# Editing a nanobody against a 4Fe-4S ferredoxin-type protein

The starting design was a nanobody (VHH) seated against an acidic patch of a 4Fe-4S ferredoxin-type domain-containing protein.

Target sequence: MIINYGYTDGSGEYYIVIDTDKCDGCGECVPACPQNVLELAEDDYGDIVVKVRDEVKSKVSYVCLGFNPGCSKNEANCRSVCKHDVISHTW

Starting nanobody: EVQLVESGGGLVQPGGSLTLSCAASGSLSSFFFVAWYRQAPGKKRELVAGINIYGITVYMDSVKGRFTISRDNAKNSVYLQMNSLRAEDTAVYYCAAARRPLRRGSIDYWGQGTLVTVSS

Predicted structure:
């Protein structure tokens, strides 16, 4: 299932996009985020998958550094450590 | 073919502890997901605790902080440490294993169950 965490406002479109069907629950992306945006949780099937933390999802543009403007500059980041391309950003 | 055999159930007073064990006849290292489920009379079977091949655990909300799932690959065994037991924990507990994520299938192997009764 593809889940979009975020919002659109007057300054832009800010979504972290997670494809849980690709997630094997390895958890490597969680410590790779310097802003602690992610956590592991049970989905509706009972599988362990990554999600955006509940306290972050209403403010993703303020907490997440974004991929292009931020984390793409780091060799290790939530997308680069994921073997299954689970996580993407609109920014 | 894998067989799962539970043990450690019994009668315990509220506030007590039990350790459930699940011995597998084959290698547990090949299973993507191993878990404990429970079923109380008149209720649906529910996930209590699970552990994936990476060692990541999940727990139902009512048992968080009281129950701990663990696995010992050398002994091909899975354990459920149950502390601070309550009457609502009374159920038959089942060991379960799946070769694939649950979204792509279902539990492949079930144990026979071990009864846990929490009563004063």
């Amino acid at each position: 299932m593809i889940i979009n965490y975020g919002y659109t406002d007057g300054s832009g479109e800010y979504y972290i996009v997670i494809d849980t069907d690709k997630c094997d629950g390895c958890g490597e992306c969680v410590p790779a985020c310097p802003q602690n945006v992610l956590e592991l949780a049970e989905d509706d099937y009972g599988d362990i998958v990554v999600k955006v933390r509940d306290e972050v999802k209403s403010k993703v543009s303020y907490v997440c550094l974004g991929f292009n403007p931020g984390c793409s500059k780091n060799e290790a980041n939530c997308r680069s450590v994921c073997k299954h391309d689970v996580i993407s950003h609109t920014w | 073919e894998v067989q799962l055999v539970e043990s450690g159930g019994g009668l315990v007073q509220p506030g007590g502890s039990l350790t459930l064990s699940c011995a597998a006849s084959g290698s547990l290292s090949s299973f993507f997901f191993v878990a404990w489920y429970r079923q109380a009379p008149g209720k649906k079977r529910e996930l209590v605790a699970g552990i994936n091949i990476y060692g990541i655990t999940v727990y139902m909300d009512s048992v968080k902080g009281r129950f701990t799932i663990s696995r010992d690959n050398a002994k091909n065994s899975v354990y459920l440490q149950m502390n601070s037991l309550r009457a609502e924990d009374t159920a038959v507990y089942y060991c379960a294993a799946a070769r694939r994520p649950l979204r792509r299938g279902s539990i492949d192997y079930w144990g026979q169950g071990t009864l846990v009764t929490v009563s004063s």

All structures and binding effects here were computed, not measured. Residues are numbered sequentially along each chain, rather than by an antibody scheme.

From CDR1, Phe32 rested on target Asp24. In CDR2, Tyr54 lay along the target's Asp24–Cys26 loop and hydrogen-bonded to Asp24, while Asn52 bonded to the backbone of target Gly25. Binder residues Asn52, Ile56 and Val58 gathered around Ile48 on a target strand, with Ile56 also reaching target Leu40.

In CDR3, Leu102 covered target Tyr45, Gly46 and Asp47. Binder Arg103 made a salt bridge with that aspartate and hydrogen bonds to the target backbone at Asp21 and Cys23; its neighbour Arg104 also bonded to the Asp21 backbone.

## 1. Positions 54 and 56

Two CDR2 edits, Tyr54 to His and Ile56 to His, left predicted binding about the same. His54 kept the tyrosine's contacts and added a hydrogen bond to the backbone of target Asp24. His56 bonded to the backbone of target Cys26 but let go of Ile48, so polar gains may have been offset by lost packing. The starting design remained the reference.

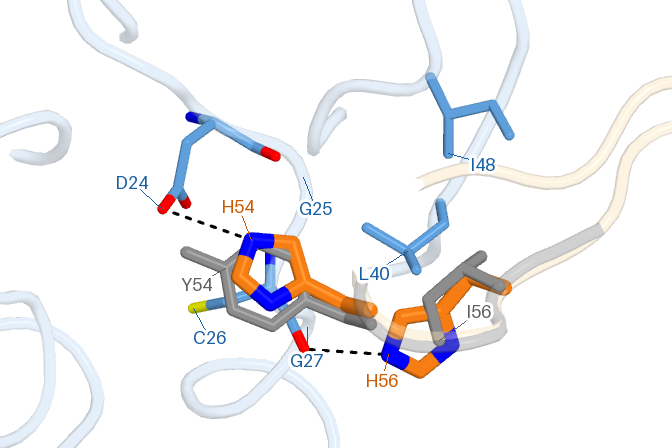
Tyr54 to His and Ile56 to His near target Asp24, Cys26, Leu40 and Ile48, with old side chains gray, new ones orange and target residues blue. Only one of the repeated predictions is pictured each time, with dashes for its possible hydrogen bonds; the text follows the consensus of the predictions, so the two can differ.

## 2. Positions 54 and 100

With Tyr54 to His and Arg100 to Gln, predicted binding was stronger. His54 again added a bond to the backbone of target Asp24, while position 100 in CDR3 had no lasting target contact as either residue. The extra bond may have helped, though it had brought no net gain in variant 1. Both edits went into the new reference.

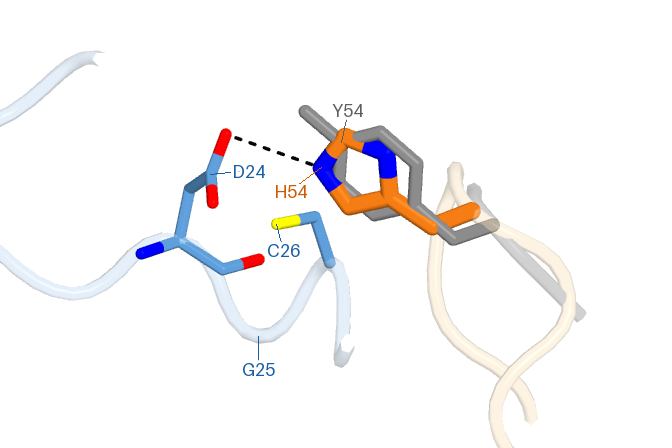
Tyr54 to His beside target Asp24, Gly25 and Cys26.

## 3. Positions 54 and 101

His54 to Met with Pro101 to Glu sent computed binding sharply down. The model could not place this variant reliably, so its contacts are unknown. Methionine cannot reproduce histidine's hydrogen bonds to target Asp24, and glutamate put a negative charge where the CDR3 proline had grazed target Asp47. Either could have been costly.

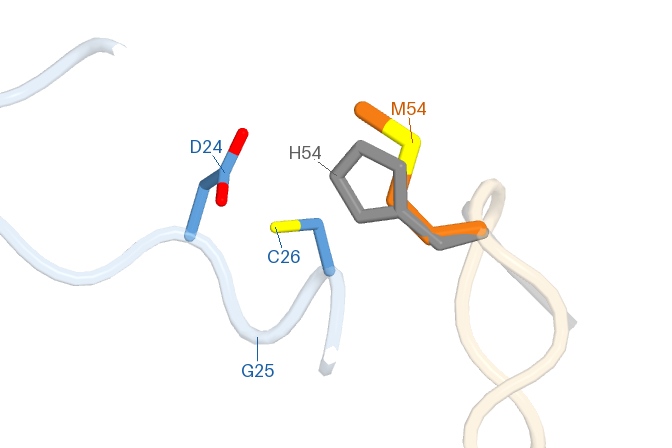
His54 to Met, laid onto the reference pose, with target Asp24, Gly25 and Cys26.

## 4. Positions 32 and 56

Phe32 to Leu and Ile56 to Leu were together predicted to weaken binding greatly. No dependable pose emerged. Although both edits preserved hydrophobicity, one removed the flat ring against target Asp24 and the other moved a side-chain branch beside target Leu40 and Ile48, suggesting that shape mattered at one site or both.

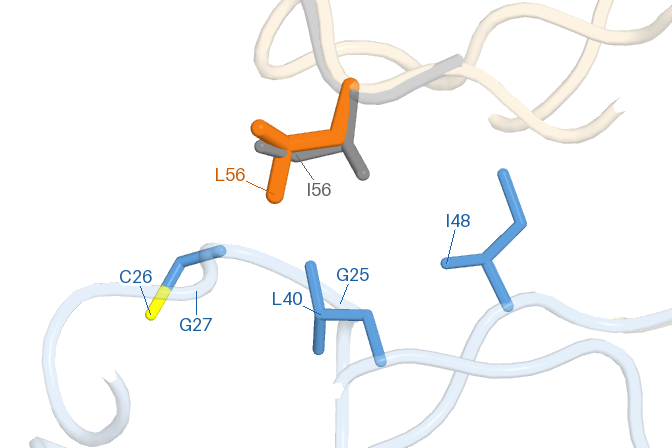
Ile56 to Leu near target Cys26, Leu40 and Ile48.

## 5. Positions 52 and 58

The variant carrying Asn52 to Gly and Val58 to Ala was far less likely to bind, by the model, and its placement was uncertain. Both original side chains had touched target Ile48, and the asparagine had bonded to target Gly25. Trimming them probably removed support for CDR2, and glycine may also have loosened the loop.

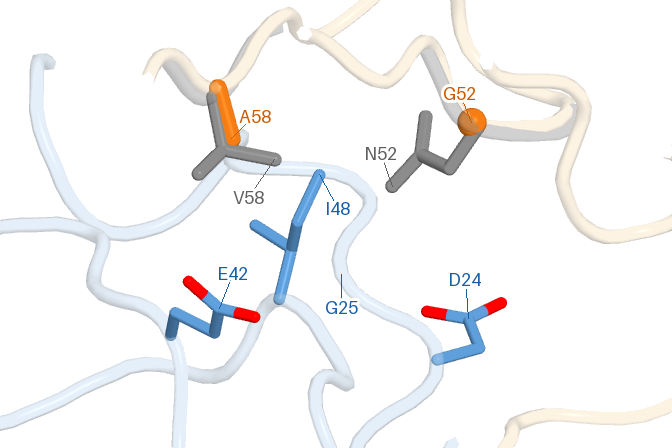
Asn52 to Gly and Val58 to Ala, laid onto the reference pose, with target Gly25, Glu42 and Ile48.

## 6. Positions 54, 56 and 107

His54 to Tyr, Ile56 to His and Ile107 to Pro were jointly predicted to strengthen binding. Tyr54 resumed its original contacts. His56 bonded to the backbone of target Cys26 and touched Cys26 and Gly27, this time retaining both Leu40 and Ile48. A polar ring plausibly suits this boundary between exposed backbone and hydrophobic side chains.

Pro107 in CDR3 made no stable target contact, so any contribution was presumably indirect. This variant, still carrying Gln100, became the reference.

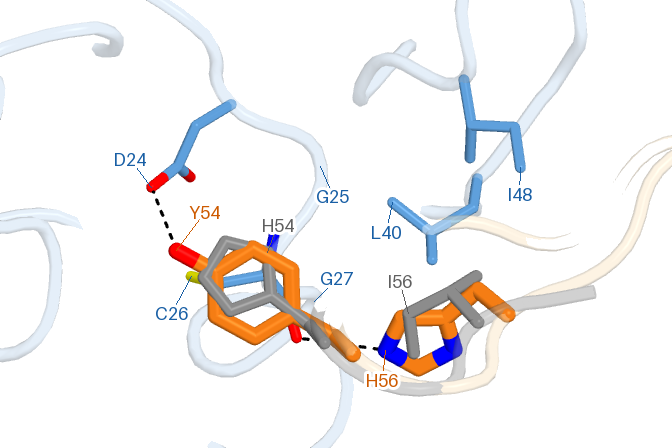
Ile56 to His and His54 to Tyr against target Asp24 through Gly27, Leu40 and Ile48.

## 7. Positions 56 and 59

After His56 to Trp and Tyr59 to Glu, computed binding was essentially unchanged, and the reference stood. Tryptophan, which also has a ring NH, preserved the bond to target Cys26 and the packing against Gly27, Leu40 and Ile48. Binder position 59 only brushed target Glu42 before and after, which may explain why an acid was tolerated.

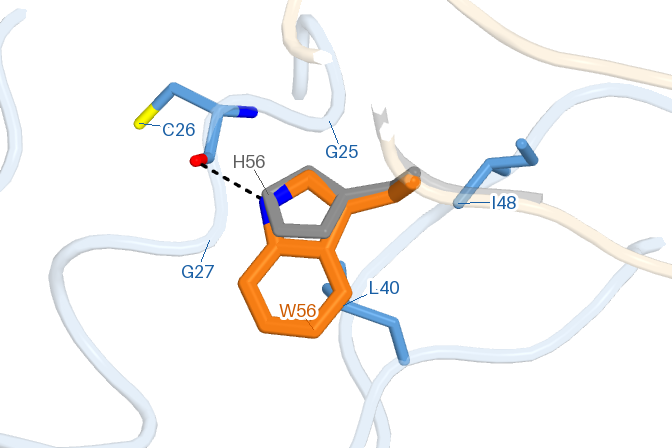
His56 to Trp beside target Cys26, Gly27, Leu40 and Ile48.

## 8. Positions 32 and 56

Pairing Phe32 to Tyr with His56 to Ile gave weaker predicted binding. Tyr32 gained a hydrogen bond to the backbone of target Asp24, but Ile56 gave up the contacts with target Cys26 and Gly27, including the hydrogen bond. Binder Phe33 also came away from target Ile48. The losses apparently outweighed the new bond.

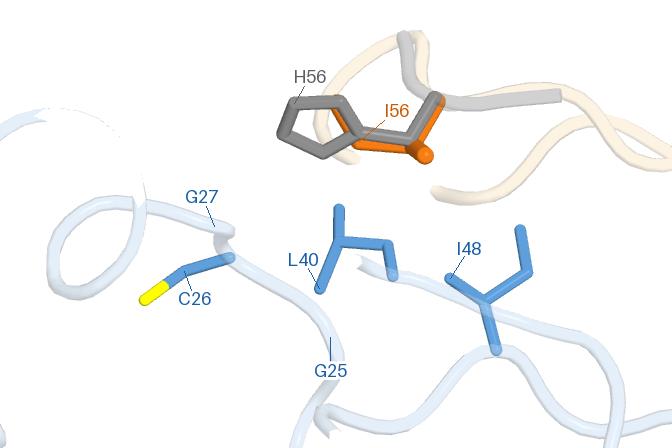
His56 to Ile near target Cys26, Gly27, Leu40 and Ile48.

## 9. Positions 56 and 101

His56 to Ile, now with Pro101 to Arg, was expected to hurt binding badly, and the model found no convincing pose. Isoleucine's side chain cannot bond to target Cys26. Arginine might seem a good match for nearby target Asp47, but the proline's restraint on CDR3 may have been worth more than a positive charge.

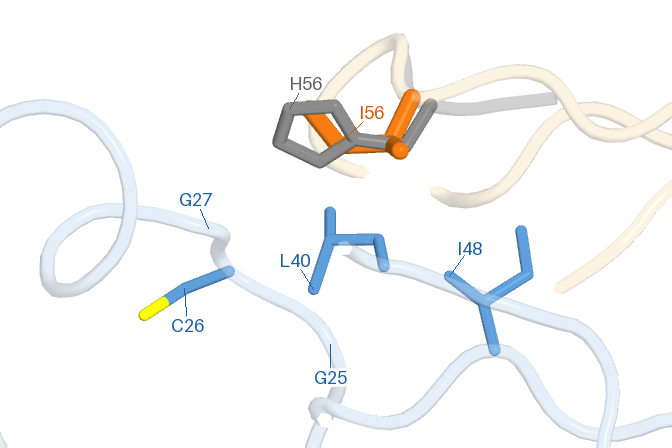
His56 to Ile with target Gly25 through Gly27, Leu40 and Ile48.

## 10. Positions 56 and 106

With His56 to Thr and Ser106 to Tyr, computed binding went down. Thr56 touched only target Ile48; despite its hydroxyl, it seemed too short to reach the Cys26 backbone or Leu40. Binder Phe33 lost its contact with Ile48, and position 106 in CDR3 never steadily engaged the target.

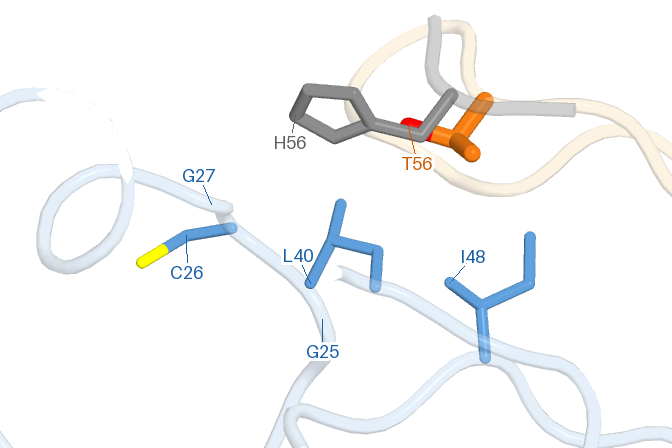
His56 to Thr near target Cys26, Leu40 and Ile48.

## 11. Positions 58 and 98

Val58 to Ser and Ala98 to Gly made predicted binding much stronger, and the variant became the reference. The contacts do not explain the gain. Ser58 touched target Glu42 and Ile48 just as valine had, Gly98 had no persistent contact, and binder Phe33 and Leu102 lost packing against target Ile48 and Asp47, respectively. Serine may be more comfortable beside the glutamate, or glycine may have let CDR3 settle differently.

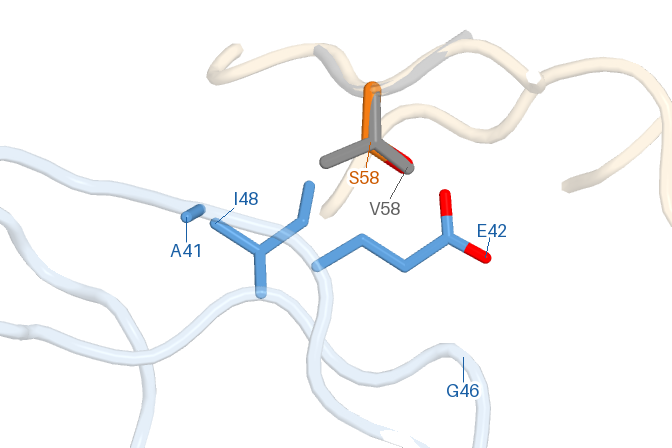
Val58 to Ser among target Ala41, Glu42, Gly46 and Ile48.

## 12. Positions 32 and 58

Phe32 to Tyr with Ser58 to Val produced a large drop in computed binding. Tyr32 again bonded to the backbone of target Asp24, and Val58 kept serine's neighbours, while the binder's framework residue Leu47 lost contact with target Gly46. The drop occurred with binder Gly98 still present, hinting that Ser58 mattered, although the tyrosine could share the blame.

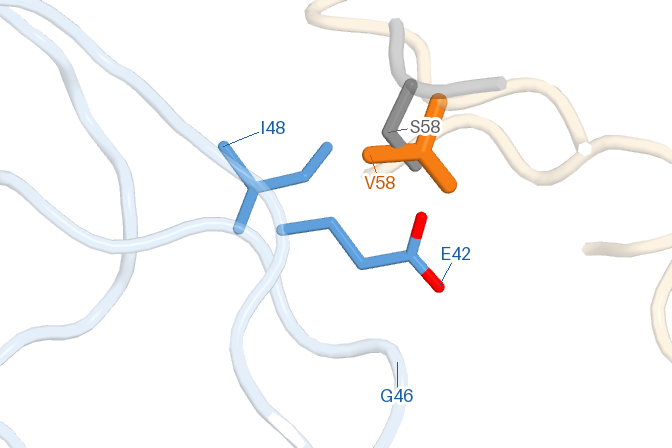
Ser58 to Val beside target Glu42, Gly46 and Ile48.

## 13. Positions 56, 58 and 107

Combining His56 to Ile, Ser58 to Val and Pro107 to Val left predicted binding far weaker. Ile56 lost the bond and packing to target Cys26, and Val58 touched target Ile48 but no longer Glu42. Binder position 107 still had no regular target partner, so the visible losses were in CDR2.

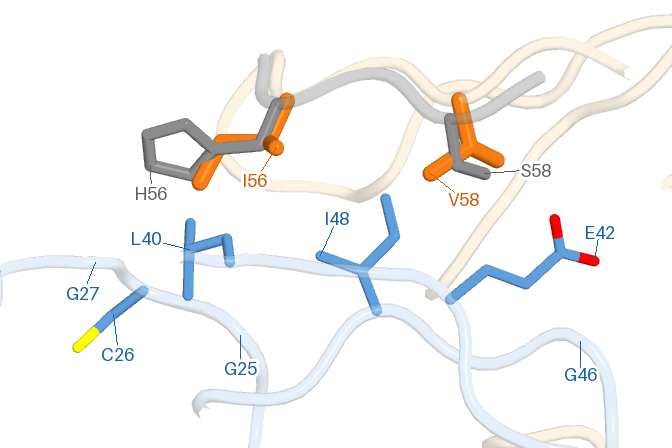
His56 to Ile and Ser58 to Val near target Cys26, Leu40, Glu42 and Ile48.

## 14. Positions 52 and 102

Asn52 to Tyr and Leu102 to His made the nanobody much less likely to bind, by the model, with no trustworthy pose to inspect. Tyrosine may have been too bulky for asparagine's place between target Gly25 and Ile48. In CDR3, histidine may have fitted poorly where leucine had covered target Tyr45 and Gly46.

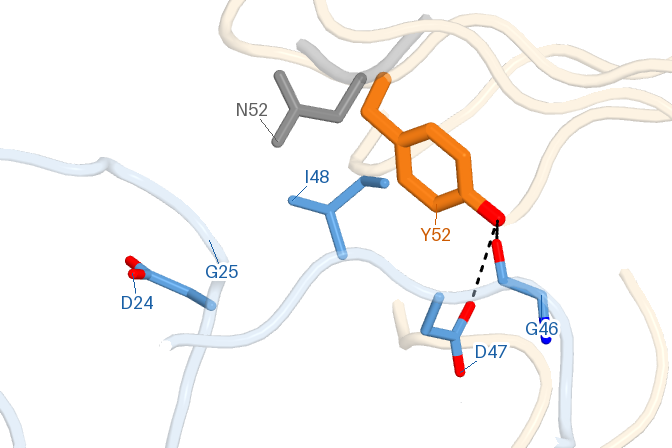
Asn52 to Tyr near target Asp24, Gly25, Asp47 and Ile48.

## 15. Positions 54 and 59

Tyr54 to Phe plus Tyr59 to Leu was predicted to weaken binding severely, and the complex could not be modelled with confidence. Phenylalanine lacks the hydroxyl that had bonded to target Asp24. Since binder position 59 only skimmed target Glu42 and had accepted glutamate in variant 7, the missing hydroxyl is the likelier cause, though it was not tested alone.

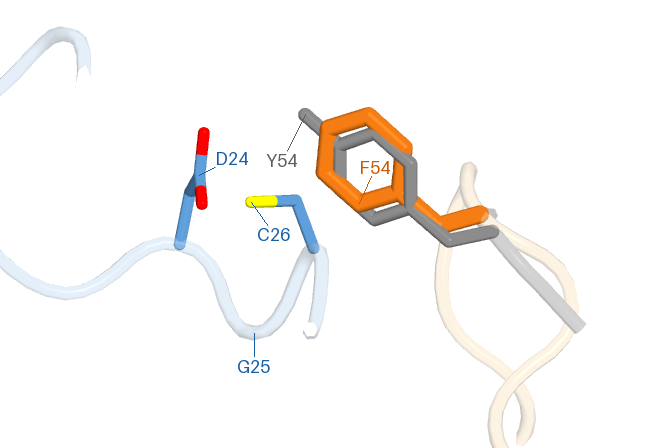
Tyr54 to Phe against target Asp24, Gly25 and Cys26.

## 16. Positions 56 and 58

With just His56 to Ile and Ser58 to Val, computed binding fell steeply. Ile56 held on to target Leu40 and Ile48 but lost Cys26, and Val58 still touched target Glu42 and Ile48. A large loss like that in variant 13 therefore needed no edit to binder Pro107. The polar pair was favored over the hydrophobic pair, though each residue's share remained unresolved.

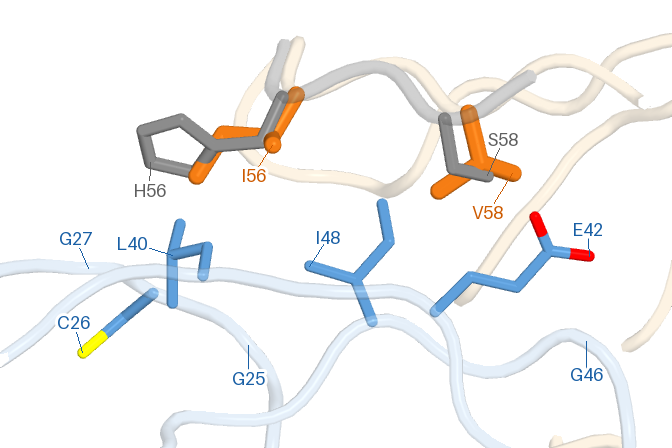
His56 to Ile and Ser58 to Val with target Cys26, Gly27, Leu40, Glu42 and Ile48.

## 17. Positions 57 and 101

Thr57 to Leu and Pro101 to Ile were expected to hurt binding greatly. Leu57, like threonine, hardly met target Ile48, while Ile101 leaned on target Asp24. Contacts shifted elsewhere: binder His56 and Arg103 gained bonds to target Gly25 and Thr20, respectively, and binder Leu102 regained packing on target Asp47.

However, binder Asn52 lost both its Gly25 bond and its Ile48 contact, and framework Leu47 left target Gly46. Replacing the proline may have reseated the nanobody at the expense of more valuable contacts.

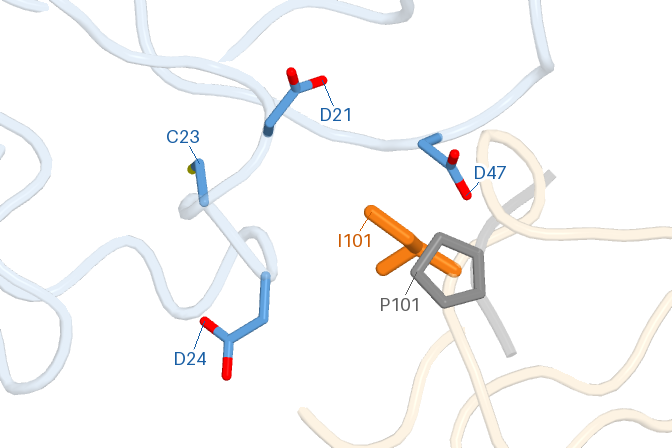
Pro101 to Ile near target Asp21, Cys23, Asp24 and Asp47.

## 18. Positions 57, 58 and 102

For Thr57 to Pro, Ser58 to Leu and Leu102 to Arg, predicted binding was weaker. Pro57 stayed marginal to the interface, and Leu58 retained target Glu42 and Ile48. Arg102 kept its main-chain bond to target Asp47 but traded packing on Tyr45 and Gly46 for a bond to the Tyr45 backbone. Framework Leu47 also lost target Gly46, so reduced packing over this turn may have contributed.

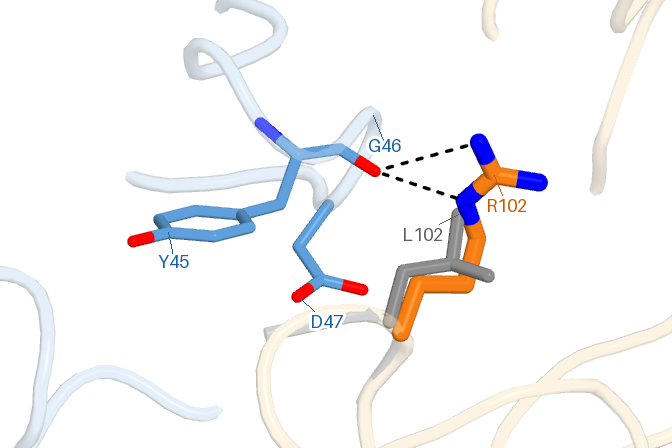
Leu102 to Arg beside target Tyr45, Gly46 and Asp47.

## The resulting design

Variant 11 was the best overall, carrying Ile56 to His, Val58 to Ser, Ala98 to Gly, Arg100 to Gln and Ile107 to Pro. Its predicted binding was much stronger than the starting design's, with moderate confidence in the modelled interface.

Final sequence: EVQLVESGGGLVQPGGSLTLSCAASGSLSSFFFVAWYRQAPGKKRELVAGINIYGHTSYMDSVKGRFTISRDNAKNSVYLQMNSLRAEDTAVYYCAAGRQPLRRGSPDYWGQGTLVTVSS

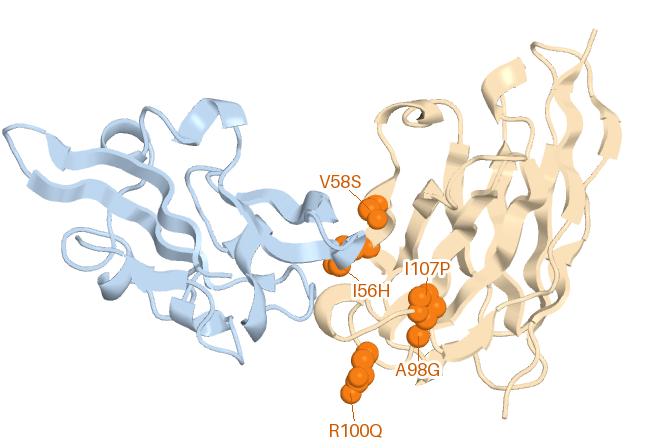
The whole final complex, with the target pale blue, the binder pale orange and side chains that differ from the start as orange spheres.

## What this target wants from a binder

The predictions favor a CDR2 that hydrogen-bonds to the target's Asp24–Cys26 loop while covering Leu40 and Ile48. On the binder, that means a compact Asn52, a hydrogen-bonding ring at 54 (Tyr or His), a ring with an NH at 56 (His or Trp), and Ser58 beside target Glu42.

Around that core, they favor keeping Phe32 on target Asp24, framework Leu47 and CDR3 Leu102 over the target's Tyr45–Gly46 turn, and Pro101, possibly for loop shape. Binder Arg103, never edited, supplied the salt bridge to target Asp47. Binder Gly98, Gln100 and Pro107 came along in improved variants, but had no steady contacts or separately established benefit.

Because edits came in groups, the cautions are inferences. The predictions disfavor purely hydrophobic side chains at binder position 54, aliphatic or short ones at 56, much smaller or larger ones at 52, and replacements for Phe32, Pro101 or Leu102. They also argue against gaining a new hydrogen bond at the cost of the established contacts with the target's loop and turn.